Target, the bacterial addiction module toxin RelE: MPKIPVVFYRESDGTAPVLDWLDALPAKAQDKCRIKIERLYELGHELRRPEADLLRDGIYELRIGLQGMNYRILYFFHGRTAAVLAHGLVKERVVPSREIELALTRKRRFEQDPERHTYEET

Starting binder, a nanobody (VHH): QVQLQESGGGLVQPGGSLRLSCAASGFTIRFVQMSWVRQAPGEGREWVSGIRLGSGRTDYADSVKGRFTIARDNVKNTLYLLMDSLKSDDTAVYYCAKDFKFKFSTNLGDFDSWGQGTQVTVSS

Modelled complex:
């Protein structure tokens, strides 16, 4: 299977929440997230435990551990054309339902108008 | 361990051409924003060109636009700068640099790894 493009969700106002979240992390954490995002690009739907897992309703979590911190990037697939990074967080015990709901809201917005909600590098 | 090694510098006449190379190890350049930065004698460092992760979109400083081309070879994990129509003002040490941020930036403070540089001298 060909590799799957990884894209960043953007809001209607043009902000990209996962990019903003990533750029606020320490450089070493950004590097670790980059490695895991590369794995998602390479494996697509084949990425599974322990690196990723389905949470619910088509929302997956990408798992990034570093120095006792449990980073998560919530993502979803848009058909076979993209893996869409929707939300970043630091997990304490479980991913709270409100974080999954935020990713689901972004998924629904994306599916209604993918071009409008895809971050464009400019 | 991240390492960047530039090569391909030299002495050329005005109007000449050079190709610079930057061999990268310890990371995959496809998923990193990469830049060329130069430093002329007695001056500060000047961002020259960058290539973005993902799409591979390229950007150039106005002083080199239309004359320089940045490119990458993901198989060889190598960044290139093709320099045409060289001028004496292009005389500098040229550095390859890795950006740690995901959003594109020309801010030199965002570059966390640098090569040792390669000298380009343009003189008649």
């Amino acid at each position: 299977m060909p590799k799957i493009p990884v894209v960043f969700y953007r809001e209607s106002d043009g902000t990209a929440p996962v990019l903003d979240w990533l750029d606020a992390l320490p450089a070493k954490a950004q590097d670790k997230c980059r490695i895991k995002i590369e794995r998602l690009y390479e494996l697509g739907h084949e990425l599974r435990r322990p690196e990723a897992d389905l949470l619910r309703d088509g929302i997956y979590e990408l798992r990034i551990g570093l120095q006792g911190m449990n980073y998560r990037i919530l993502y979803f697939f848009h058909g076979r054309t993209a893996a869409v990074l929707a939300h970043g967080l630091v997990k304490e015990r479980v991913v709270p339902s409100r974080e999954i709901e935020l990713a689901l809201t972004r998924k629904r917005r994306f599916e209604q108008d993918p071009e409008r909600h895809t971050y464009e590098e400019t | 361990q991240v390492q960047l090694q530039e090569s391909g510098g030299g002495l050329v006449q005005p109007g000449g051409s050079l190709r610079l190379s930057c061999a990268a190890s310890g990371f995959t350049i496809r998923f990193v924003q990469m830049s060329w930065v130069r430093q002329a004698p007695g001056e500060g460092r000047e961002w020259v060109s960058g290539i973005r992760l993902g799409s591979g979109r390229t950007d150039y400083a106005d002083s080199v636009k239309g004359r320089f081309t940045i490119a990458r070879d993901n198989v060889k994990n190598t960044l290139y700068l093709l320099m045409d129509s060289l001028k004496s003002d292009d005389t500098a040490v040229y550095y390859c640099a890795k950006d740690f941020k995901f959003k594109f930036s020309t801010n030199l403070g965002d570059f966390d790894s640098w090569g040792q540089g390669t000298q380009v001298t343009v003189s008649s």

The site on RelE is mostly helical. It combines nonpolar and aromatic residues (Leu19, Leu22, Ile37, Tyr41) with acidic ones (Asp20, Asp23, Asp31, Glu38) and the basic Arg34. It also includes Phe8 on a strand, and Glu121 and Thr122 in the C-terminal tail.

All structures and outcomes described here are computed predictions, and none comes from an experiment. Residues are numbered sequentially along each chain, without an antibody numbering scheme. Each variant makes one binder edit to the current lead, which is initially the starting design.

What does F31L do in CDR1, where Phe31 rests against the target's Arg34, Glu38 and Tyr41 and makes a backbone hydrogen bond to Arg34?

Result: Predicted affinity decreases. The variant cannot be placed reliably, so its contacts are unknown, but leucine may cover this helical surface less well than a flat aromatic ring.

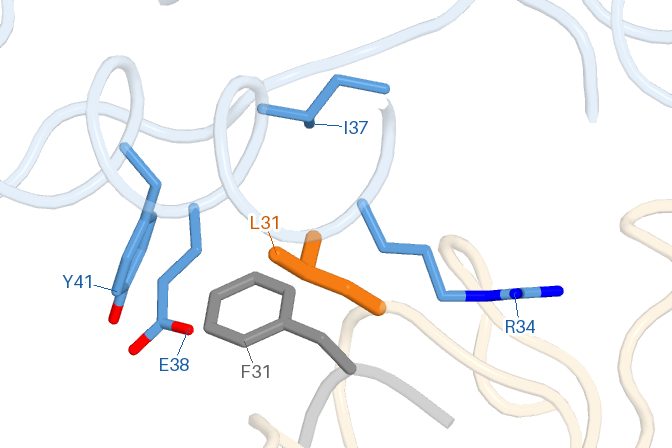
F31L is shown with the old side chain in gray, the new one in orange, and target residues Arg34, Ile37, Glu38 and Tyr41 in blue. Here and below, any dashes link polar atoms that lie close in one sampled model; the text goes by what most predictions agree on, which may be fewer bonds.

In CDR2, Arg57 hydrogen-bonds to the backbone of target Glu121 and lies against Thr122. How does R57Q fare?

Result: Predicted affinity is about the same, and the current lead stays. Gln57 keeps the Thr122 contact without the hydrogen bond, and binder Arg52 loses its bond to the Thr122 backbone. These bonds to the tail probably contribute little.

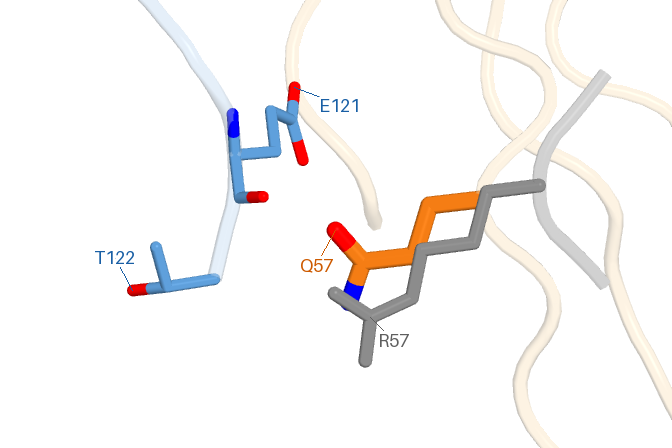
R57Q is shown beside target Glu121 and Thr122.

Ser55 in CDR2 only grazes target Glu121. What happens with the bulkier side chain of S55Y?

Result: The variant scores level with the current lead and is not kept. Tyr55 meets target Glu120 and binder Phe31 reaches target Val6 and Ile37, while binder Arg52 loses its bond to the tail. The changes may be minor or may cancel.

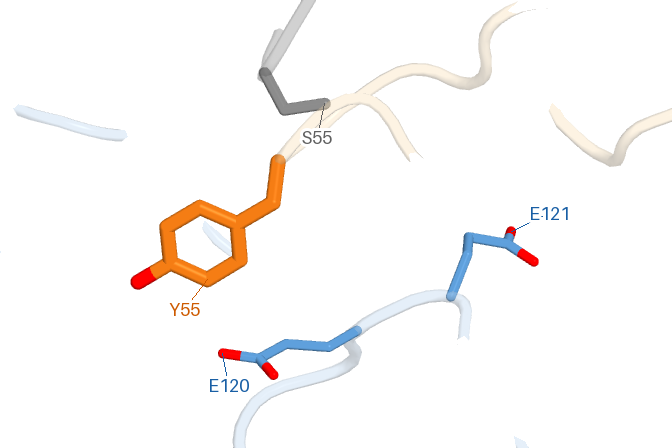
S55Y appears with target Glu120 and Glu121.

Arg30 in CDR1 leans on target Tyr41 and hydrogen-bonds to it. What is the effect of R30L?

Result: Predicted affinity is essentially unchanged, so Arg30 remains. Leu30 touches Tyr41 without the hydrogen bond, which suggests that the bond is dispensable. Binder Phe31 gains contact with target Ile37, and binder Arg52 again loses its tail bond.

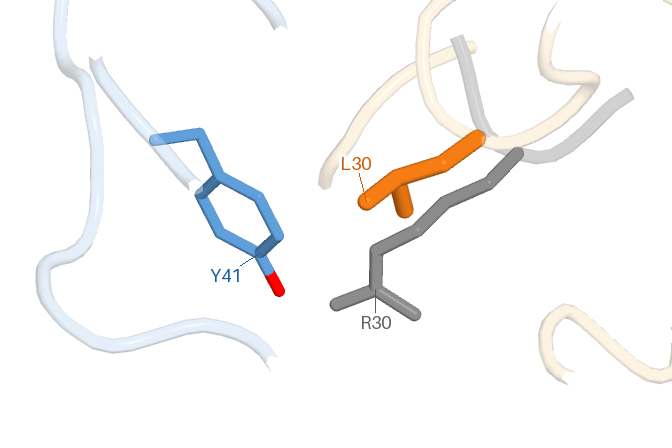
R30L is drawn next to target Tyr41.

Phe102 in CDR3 sits among the target's Leu19, Leu22, Gln30, Arg34 and Ile37, with its backbone hydrogen-bonded to Asp23. What follows from F102S?

Result: The edit is expected to reduce affinity. No dependable binding pose emerges, but a small polar serine would presumably leave this largely nonpolar patch unfilled.

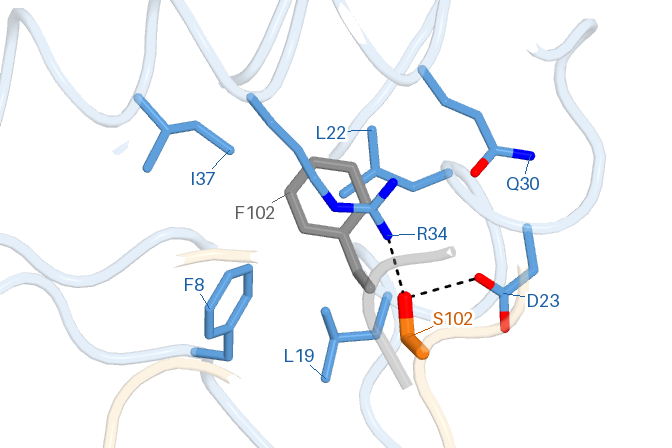
F102S is shown among target Phe8, Leu19, Leu22, Asp23, Gln30, Arg34 and Ile37.

How does F102H compare, with an imidazole replacing the phenyl ring on that same patch?

Result: Predicted affinity is far lower, and the binder's placement is uncertain. Histidine is smaller and more polar than phenylalanine, so a ring alone seems insufficient.

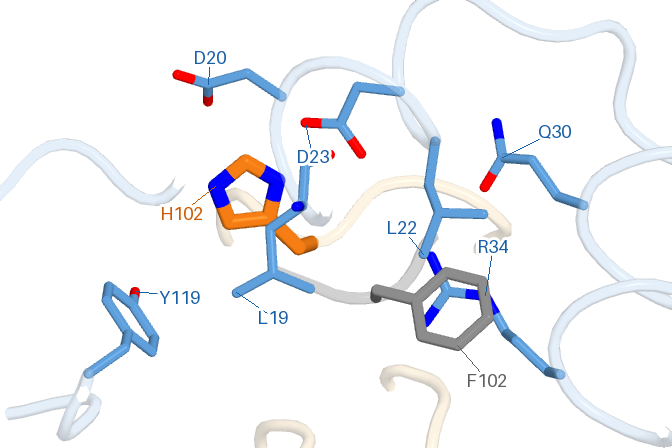
F102H appears with target Leu19, Asp20, Leu22, Asp23, Gln30, Arg34 and Tyr119.

Lys101 in CDR3 lies against target Asp23. What does the neutral replacement K101Q do?

Result: The variant scores below the current lead. Its contacts cannot be assigned with confidence, though removing a positive charge near an acidic residue is a plausible cause.

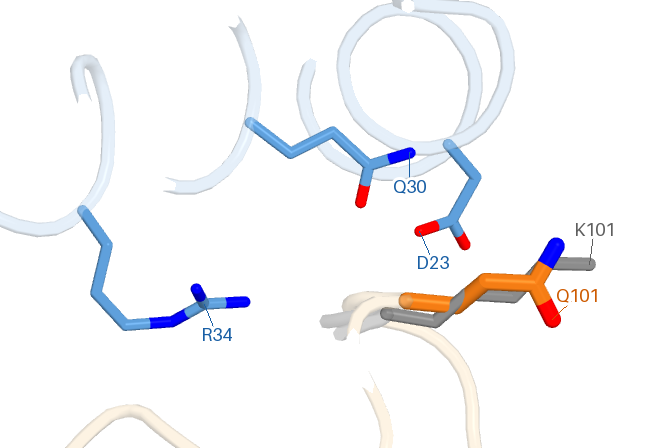
K101Q is drawn with target Asp23, Gln30 and Arg34.

What about F102T, which swaps the binder's ring beside target Leu19, Leu22 and Ile37 for a short, branched side chain?

Result: Predicted affinity decreases sharply, with no reliable pose. Threonine probably offers too little nonpolar surface, although the contacts do not explain why it costs more than serine.

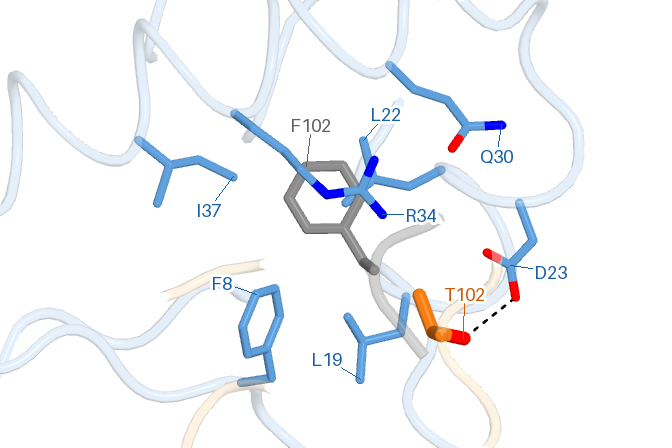
F102T is shown with target Phe8, Leu19, Leu22, Asp23, Gln30, Arg34 and Ile37.

F31Y adds a hydroxyl to the CDR1 ring that covers target Arg34, Glu38 and Tyr41. How does it score?

Result: Predicted affinity holds roughly steady, and the edit is not carried forward. Tyr31 keeps the old contacts and adds target Val6 and Ile37, while binder Arg30 forms a salt bridge with Glu38. Together with F31L, this suggests that an aromatic ring is what matters here.

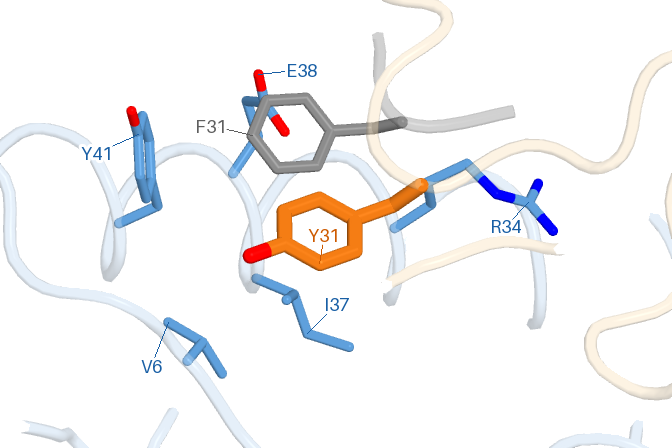
F31Y appears among target Val6, Arg34, Ile37, Glu38 and Tyr41.

Asp112 in CDR3 sits close to another negative charge, target Asp31. What comes of D112Y?

Result: The variant scores about even with the current lead, which stays. The like-charge pairing disappears, but Tyr112 only brushes Asp31. The original repulsion may be mild.

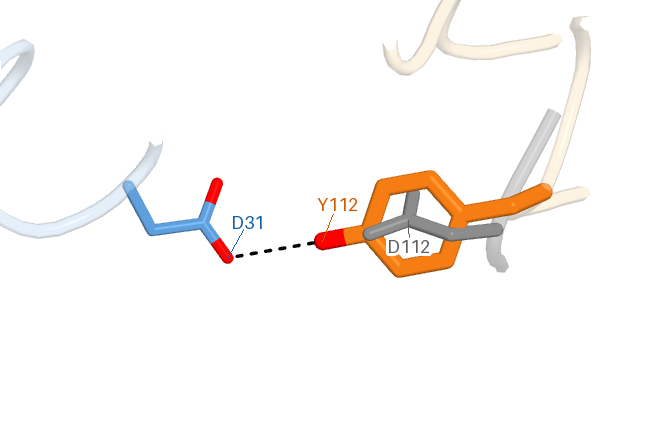
D112Y is shown near target Asp31.

What does R30W do, placing a large aromatic group where the binder's arginine contacts and hydrogen-bonds to target Tyr41?

Result: Predicted affinity is similar, and Arg30 is retained. Trp30 rests on Tyr41, while binder Phe31 trades that contact for target Ile37. With arginine, leucine and tryptophan all comparable, position 30 appears tolerant.

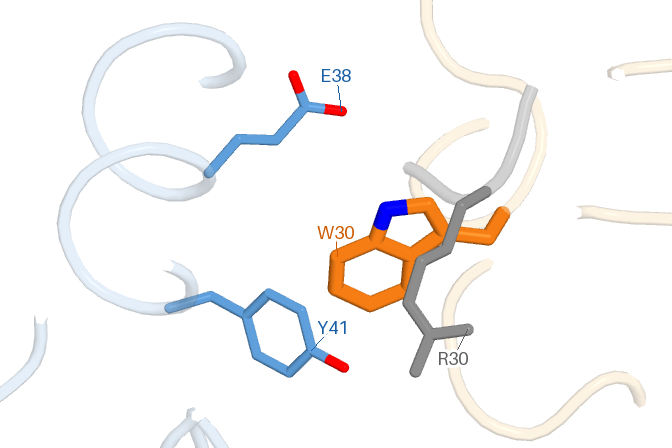
R30W is drawn beside target Glu38 and Tyr41.

Lys103 in CDR3 touches target Leu19 and Asp23, forms a salt bridge with Asp20, and bonds to Asp23 through its own backbone. How does K103R fare?

Result: Predicted affinity increases, and this variant becomes the current lead. Arg103 stays against Leu19 and forms salt bridges with both Asp20 and Asp23, although the backbone bonds from binder positions 102 and 103 to Asp23 are lost. The broad guanidinium group probably spans the two carboxylates better than lysine's amine.

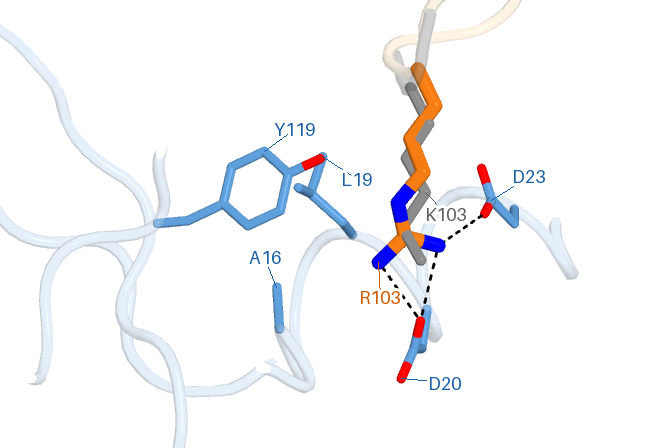
K103R is shown with target Ala16, Leu19, Asp20, Asp23 and Tyr119.

In the current lead, Phe102 contacts target Phe8, Leu19, Leu22, Gln30, Arg34 and Ile37. What is the effect of the aliphatic edit F102I?

Result: The variant is far inferior by the score and has no trustworthy pose. Nonpolar character alone seems inadequate, and the patch probably favors phenylalanine's size and flat shape as well.

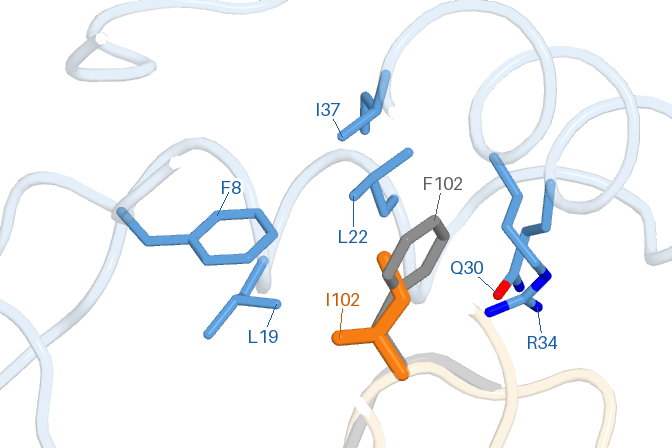
F102I is laid onto the earlier design's pose, with target Phe8, Leu19, Leu22, Gln30, Arg34 and Ile37.

Lys98 in CDR3 forms a salt bridge with target Asp31. What happens with K98R?

Result: Predicted affinity is lower. Arg98 makes no persistent target contact, although binder Phe102 regains its backbone bond to target Asp23. Since the charge is unchanged, the salt bridge may depend on lysine's particular geometry.

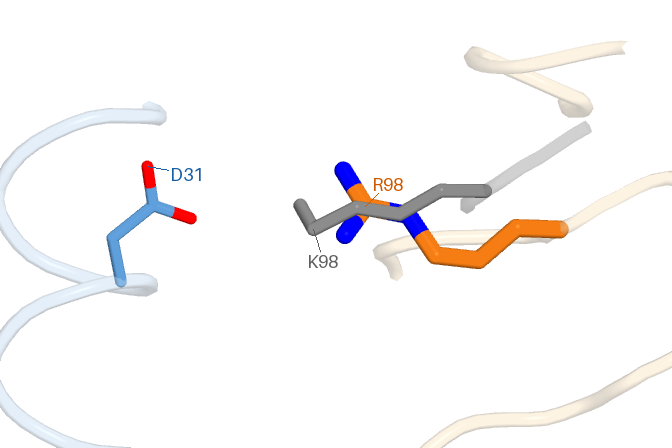
K98R appears with target Asp31.

In the current lead, Lys101 only skims target Gln30 and Arg34. What does K101R do?

Result: The edit is expected to enhance affinity greatly, and it joins K103R in the current lead. Arg101 forms a salt bridge with target Asp23 and a hydrogen bond to that residue's backbone. Arginine's reach and extra hydrogen-bond donors probably allow both at once.

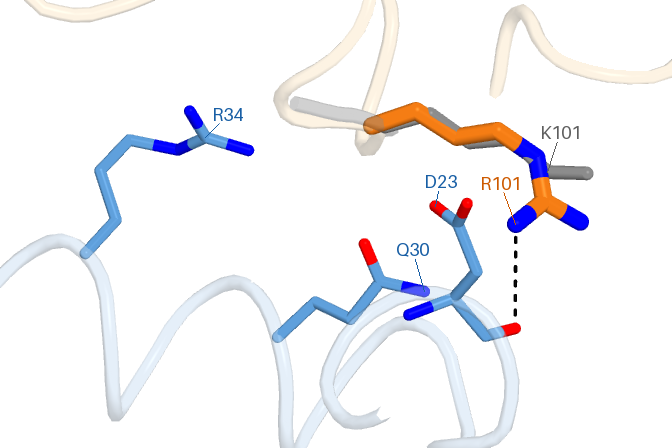
K101R is shown beside target Asp23, Gln30 and Arg34.

How does R101F compare, putting a phenyl ring where the binder's arginine engages both the side chain and the backbone of target Asp23?

Result: The variant scores far below the current lead, and its binding mode is unresolved. Phenylalanine's side chain can make neither interaction. As with K101Q, the outcome suggests a need for positive charge here.

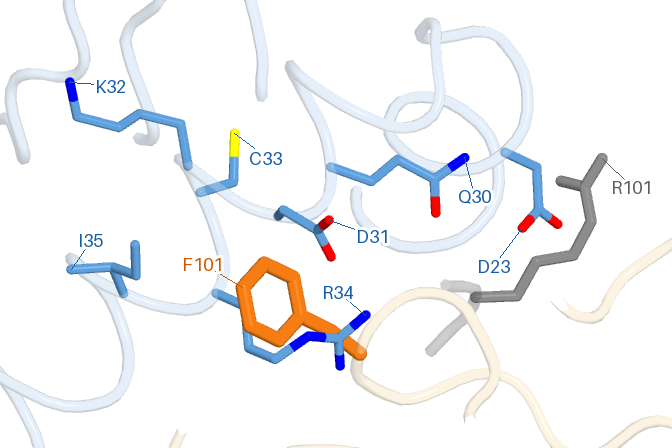
R101F is superimposed on the earlier design's pose, with target Asp23 and Gln30 through Ile35.

Gln33 in CDR1 has only marginal contact with target Glu121. What follows from shortening it with Q33N?

Result: Predicted affinity is higher, and the edit is added to the current lead. Asn33 has no consistent contact with the target, so the contacts do not explain the gain.

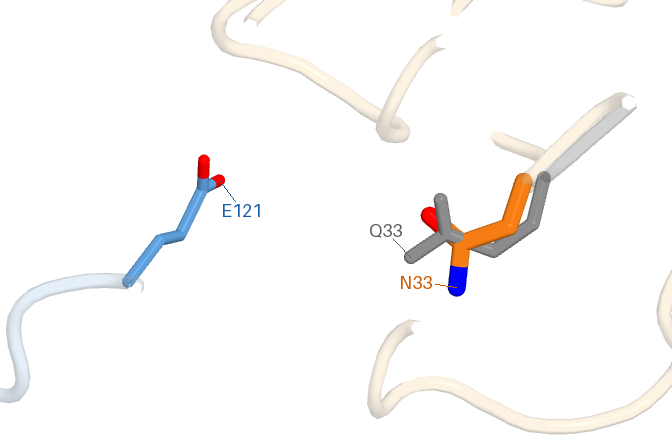
Q33N is drawn with target Glu121.

Binder Arg103 lies against target Leu19 and pairs with Asp20 and Asp23. What is the effect of R103S?

Result: Predicted affinity decreases steeply. Ser103 hydrogen-bonds to Asp23 through its side chain and backbone, and binder Arg101 and Phe102 gain contacts with Asp23 too. These apparently cannot replace the lost salt bridges and the packing against Leu19.

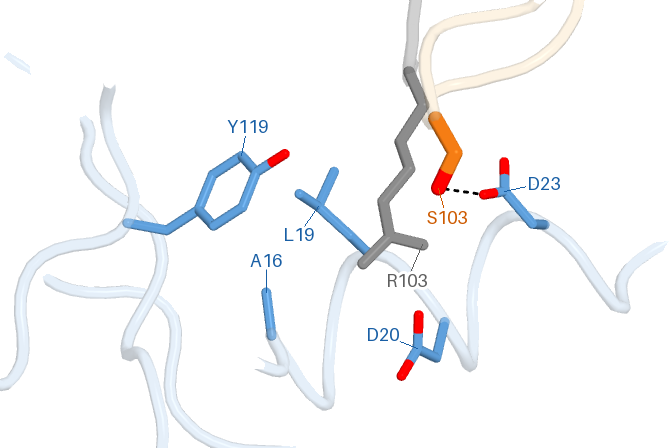
R103S appears with target Ala16, Leu19, Asp20, Asp23 and Tyr119.

The best design of the series carries Q33N, K101R and K103R, and its predicted affinity is far higher than that of the starting design.

Final sequence: QVQLQESGGGLVQPGGSLRLSCAASGFTIRFVNMSWVRQAPGEGREWVSGIRLGSGRTDYADSVKGRFTIARDNVKNTLYLLMDSLKSDDTAVYYCAKDFRFRFSTNLGDFDSWGQGTQVTVSS

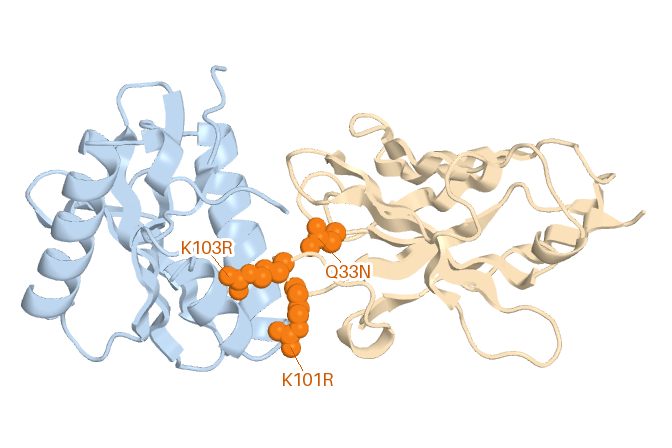
The whole final complex is shown with the target in pale blue, the binder in pale orange, and the side chains that differ from the start as orange spheres.

Against this target, the predictions favor a CDR3 with a nonpolar aromatic ring between two arginines. Binder Phe102 covers the patch around target Leu19, Leu22 and Ile37, binder Arg101 engages target Asp23, and binder Arg103 bridges target Asp20 and Asp23. At binder position 98, lysine is preferred as the partner for target Asp31. In CDR1, the predictions favor phenylalanine or tyrosine at 31 and, for unclear reasons, asparagine over glutamine at 33. Binder Thr28 and Phe100 also contact the target, but no variant tests them.

The edits tried at binder positions 30, 55, 57 and 112 make little predicted difference. The choices the predictions disfavor are small, polar or aliphatic replacements at 102, uncharged residues at 101 or 103, leucine at 31 and arginine at 98.